Side-chain swaps in a minibinder against an archaeal protein

A phenylalanine, set just after a proline in a helix, was the landmark of this target site, which mixed nonpolar side chains with charged and polar ones. The target was a formylmethanofuran dehydrogenase subunit E domain-containing protein from unclassified Candidatus Bathyarchaeota, and the binder was a 94-residue minibinder.

Target sequence: MKTAKSEINEELTSLIEKAADFHGHLGPFLVIGVRMGSSAKKVFNENAGESDELRVTARLPLLTPFSCILDGIQATTRCTVGNQKLRMENSQEKIAVYFEQENSDKTLRLHVNPKIIEYLKNRYSERASNEELAQEIASMPQSQLFIIEKR

Starting binder sequence: NSPIDAGVELVESLEDKDEAQRELSKLWYDAAAFIRRLRKRIDEDPSLSKEEAAALQAEIDYAFDRFKSLAEKMKKKGVPISTEAFELRAHGIN

That phenylalanine was target F66, and the binder's fourth helix lay against it. Each variant was compared with the current lead, the best design up to that point. Nothing was measured: all structures and outcomes here were computed predictions.

1. L88D in the binder, compared with the starting design, produced far looser predicted binding. Binder L88, on helix 4, had nestled among target F29, P65, F66 and K121. With aspartate there, the binder could not be placed reliably on the target. A likely reason was the cost of stripping water from a charged group to put it among mostly nonpolar neighbours. Leucine stayed.

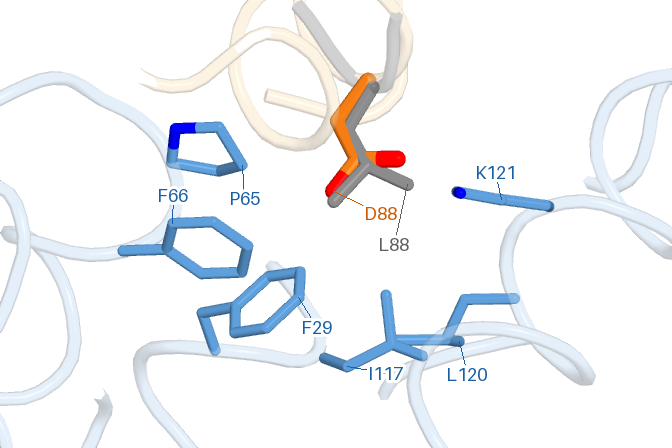
L88D laid onto the earlier design's pose near target F29, P65, F66 and K121, with the old side chain gray, the new one orange and target residues blue. In every panel, a dashed line is a polar contact in that particular model; a bond that most other predictions lack is treated as absent in the text.

2. L88K amounted to a large downgrade in predicted binding. Again, no dependable model of the complex emerged. Lysine offered a longer hydrocarbon stem than aspartate, but its charged tip presumably suited the target's aromatic rings no better, and target K121 may have repelled it. The swap was dropped.

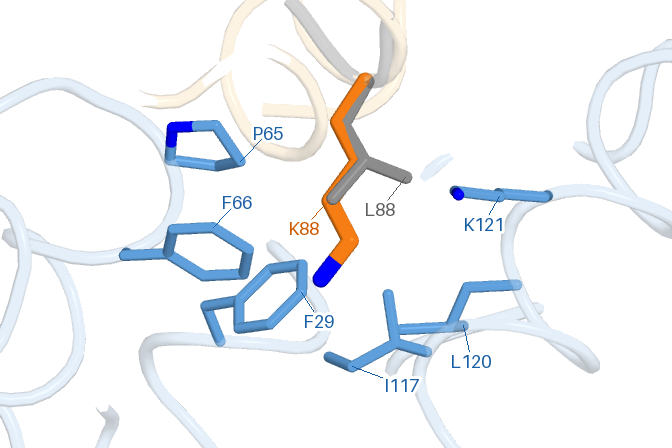
L88K superimposed on the earlier design's pose, with target F29, P65, F66 and K121.

3. Against the target, E87R made for a worse binder in the prediction. Binder E87, also on helix 4, had rested against target K121 and formed a salt bridge with it. Arginine would have turned opposite charges into like ones, although the bound arrangement was too uncertain to show its contacts. Glutamate was retained.

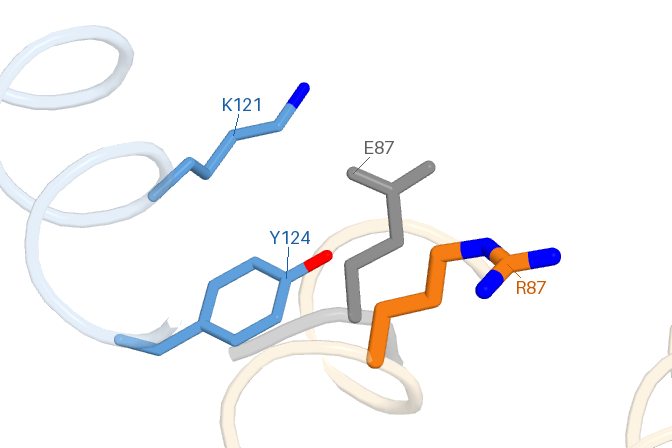
E87R beside target K121 and Y124.

4. For the modelled complex, E87S was a strongly affinity-reducing change. Serine was too short and uncharged to reproduce the pairing with target K121, and the binder found no convincing placement. Because it fared worse than arginine, charge alone could not explain this position; a long side chain may also have mattered. The starting design remained the current lead.

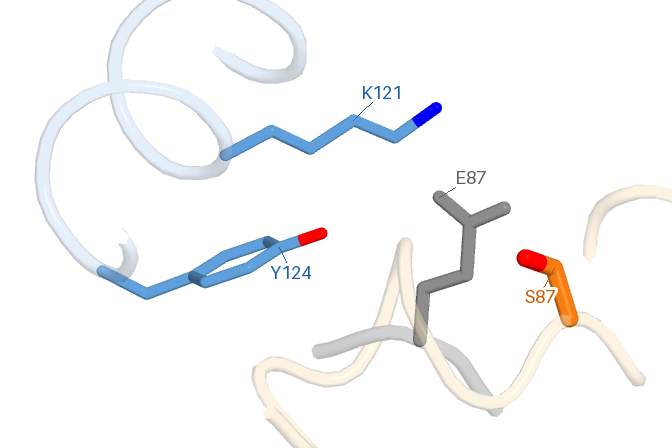
E87S laid onto the earlier design's pose, next to target K121 and Y124.

5. After L88E, the predicted affinity for the target was far lower. The leucine's contacts with target F29, P65, F66 and K121 gave way to an unresolved binding mode, and the swap was discarded. Charges of either sign and of different reach had now failed here, suggesting a need for a nonpolar side chain.

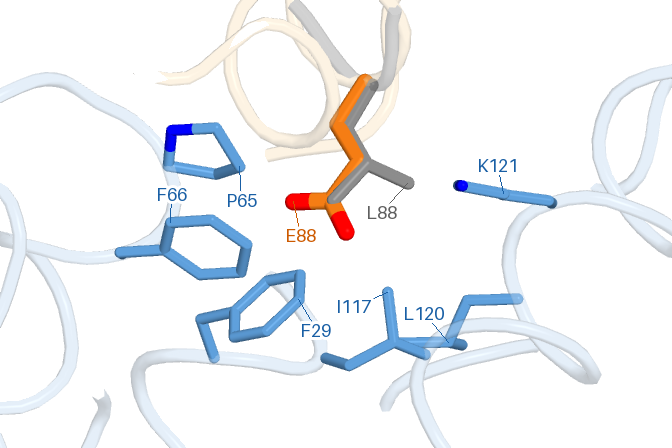
L88E overlaid on the earlier design's pose, among target F29, P65, F66 and K121.

6. H91Y, compared with the current lead, produced roughly equivalent predicted binding. Binder H91, late in helix 4, had leaned on target Y124, and tyrosine reached S125 as well. Binder R39 and L88 gained contact with target R127 and Y124, respectively, and binder E84 no longer sat near the like charge of target E118. However, backbone hydrogen bonds from binder G92 to target N130 and from binder N94 to target F29 disappeared. Gains and losses may have cancelled, and histidine stayed.

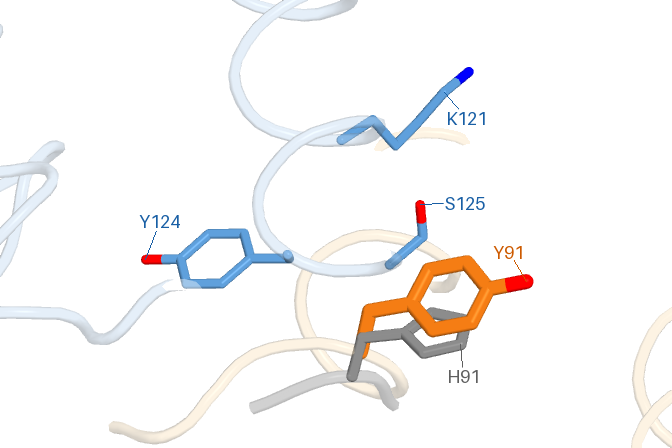
H91Y with target K121, Y124 and S125.

7. L88F counted as an upgrade to predicted binding. Phenylalanine kept the leucine's target partners and extended to I117, L120 and Y124, apparently filling the hydrophobic pocket more completely. Binder I93 also picked up target P28. Meanwhile, binder E87 traded its salt bridge with target K121 for a hydrogen bond to Y124, so that bridge seemed dispensable in this setting. This variant became the current lead.

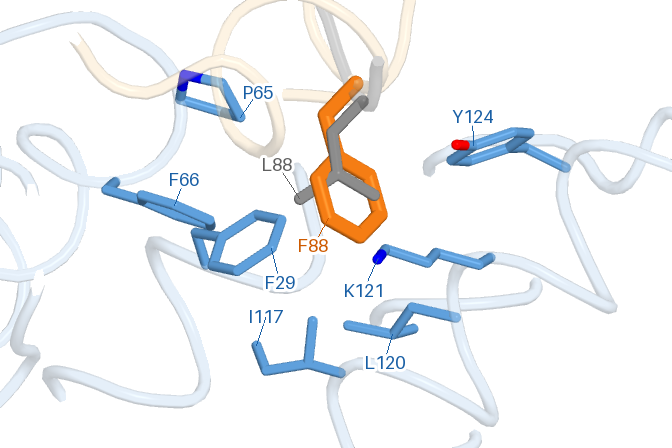
L88F among target F29, P65, F66, I117, L120, K121 and Y124.

8. E84I made for a poorer binder, as modelled. Binder E84, on helix 4, had touched target F66 and K121 and paired with the lysine's charge. Isoleucine kept only F66. Binder E87 regained its salt bridge to target K121, but this apparently did not compensate. Glutamate, which was kept, probably suited the pocket's edge by offering both a nonpolar stem and a charged tip.

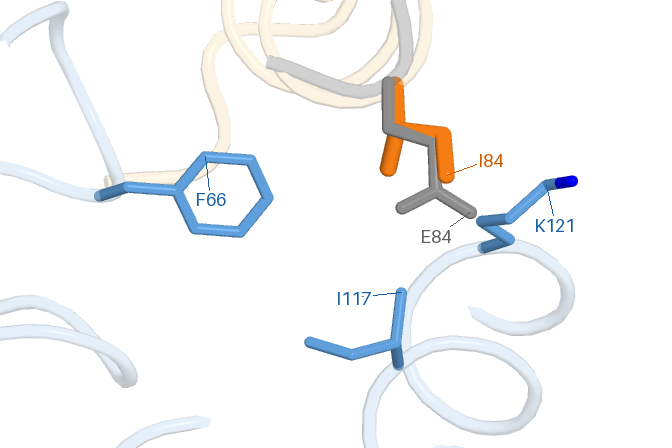
E84I near target F66, I117 and K121.

9. In the computed complex, W28F was an affinity-enhancing change. At this position on binder helix 2, both rings lay against L63 in a target loop. The difference appeared next door, where binder Y29 gained a hydrogen bond to the backbone of target T64. The smaller ring may have let its neighbour settle closer to the loop. The swap joined L88F in the current lead.

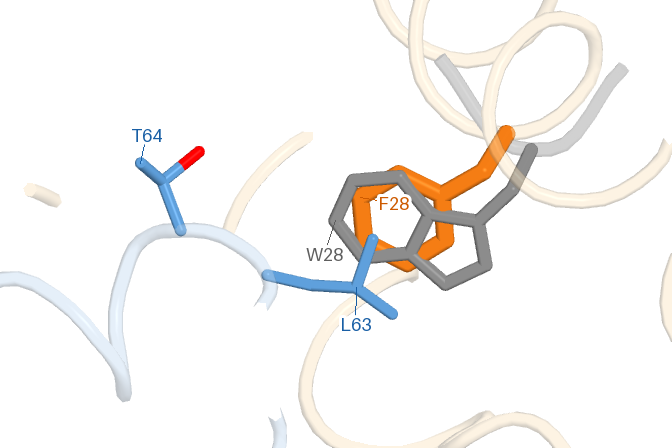
W28F beside target L63 and T64.

10. After R89S, the expected affinity was about the same. Binder R89, on helix 4, had hydrogen-bonded to target T64 and lain along T64 and P65, whereas serine only grazed them. Those contacts seemed to contribute little overall, perhaps because holding a flexible arginine still carried its own cost. The current lead kept R89.

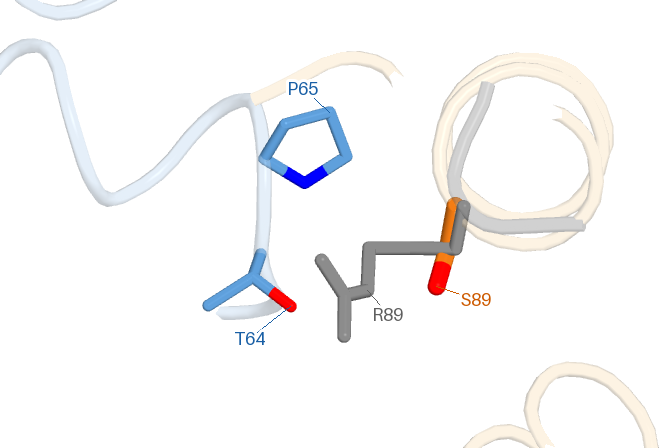
R89S with target T64 and P65.

11. N94D, set against the current lead, gave essentially equivalent predicted binding. At the binder's C-terminus, either residue touched target H25 and N130 and made backbone hydrogen bonds with F29 and N130. This reliance on the main chain plausibly explained why an acid could stand in for an amide. The swap was not carried forward.

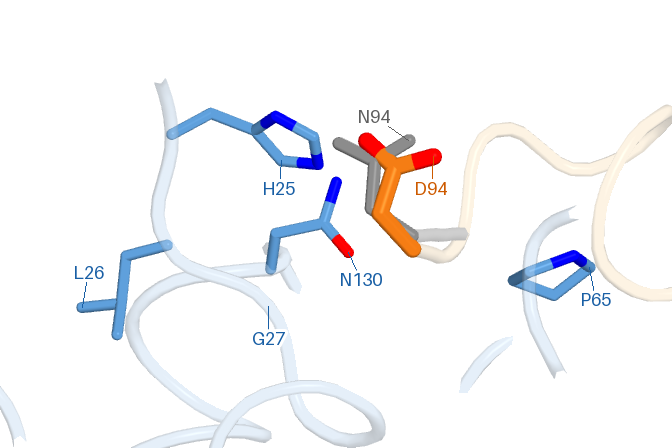
N94D near target H25, L26, G27 and N130.

12. A85V was a severe downgrade to modelled binding. Binder A85, on helix 4, had pressed its methyl group against target F66. Valine touched target P61 and L63 too, but binder S82 lost its contact with P61. The branched side chain probably wedged the surfaces apart, so having more neighbours did not mean a better fit. Alanine stayed.

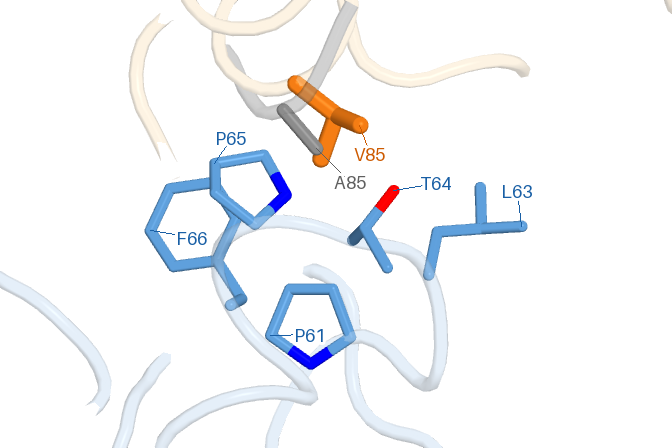
A85V among target P61, L63, P65 and F66.

13. Against the target, K75A made for a practically unchanged binder in the prediction. Binder K75, on helix 3, had formed a salt bridge with target E93, while alanine made no lasting contact. Water competes well for exposed charges, which may have left this pair with little net value. The current lead retained lysine.

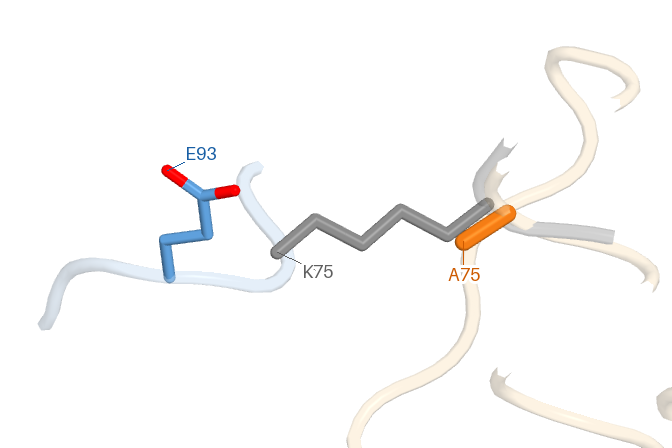
K75A opposite target E93.

14. For the predicted complex, A85M was a sharply affinity-reducing change. Methionine reached target P61 and P65 in addition to the alanine's partner, F66, but binder S82 came away from P61 and binder E84 from F66. Since a flexible, unbranched side chain failed as valine had, bulk was the likeliest shared problem. The swap was rejected.

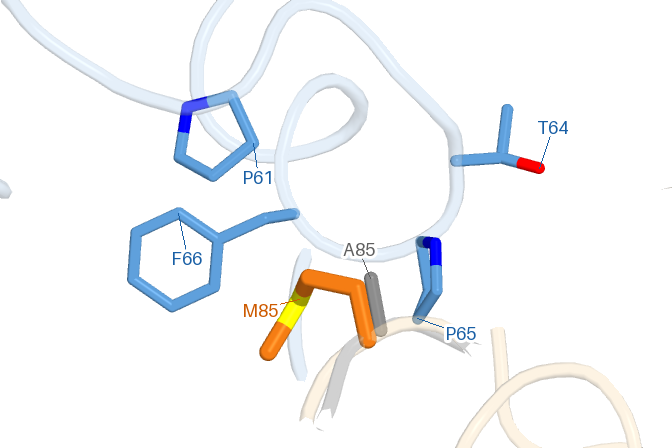
A85M beside target P61, T64, P65 and F66.

15. After I81V, the computed affinity was much the same. Binder I81, in the loop before helix 4, had sat against target L63; the shorter valine merely brushed L63 and Q92. The isoleucine's extra carbon therefore seemed to add little, and the current lead was unchanged.

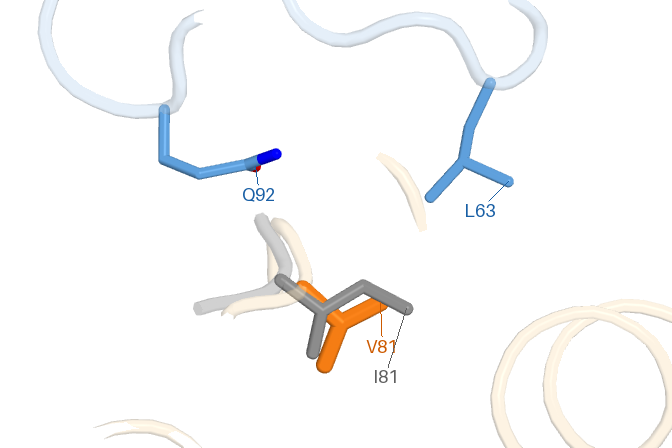
I81V with target L63 and Q92.

16. F28Y, compared with the current lead, produced tighter predicted binding. Tyrosine preserved the ring's contact with target L63 and added a hydrogen bond to the backbone of target T64. Its hydroxyl, the only chemical difference from phenylalanine, probably accounted for the gain. This swap was kept.

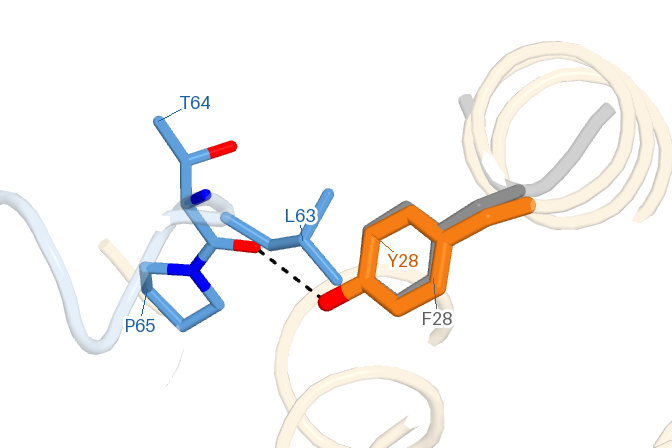
F28Y next to target L63, T64 and P65.

The best design overall differed from the start by W28Y and L88F. It was predicted to bind far better than the starting design, and its interface was modelled with confidence.

Final binder sequence: NSPIDAGVELVESLEDKDEAQRELSKLYYDAAAFIRRLRKRIDEDPSLSKEEAAALQAEIDYAFDRFKSLAEKMKKKGVPISTEAFEFRAHGIN

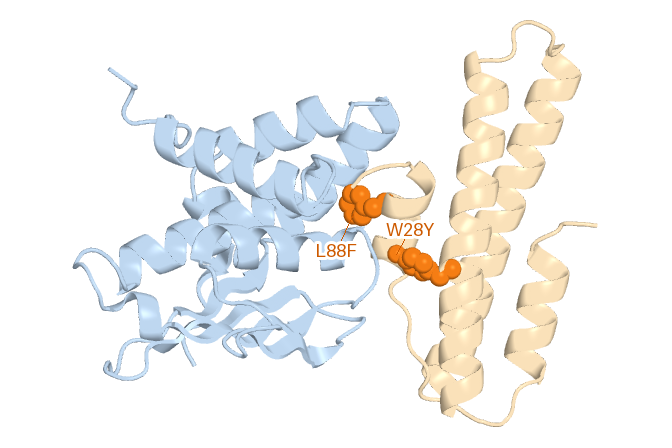
The whole final complex, with the target pale blue, the binder pale orange and the side chains changed by W28Y and L88F as orange spheres.

Taken together, the predictions favored an interface carried by binder helices 4 and 2. Position 88 did best with a large nonpolar side chain, phenylalanine, in the pocket formed by target F29, P65, F66, I117, L120, K121 and Y124. Beside it, the models preferred a small alanine at 85 against target F66, and glutamates at 84 and 87 facing target K121 and Y124. On helix 2, they favored tyrosine at 28, which joined binder Y29 in covering target L63 and hydrogen-bonding to the T64 backbone. Binder positions 75, 81, 89, 91 and 94 each tolerated the single swap tried. The changes to avoid, by these predictions, were a charge at 88, added bulk at 85, and loss of the glutamate at 84 or 87.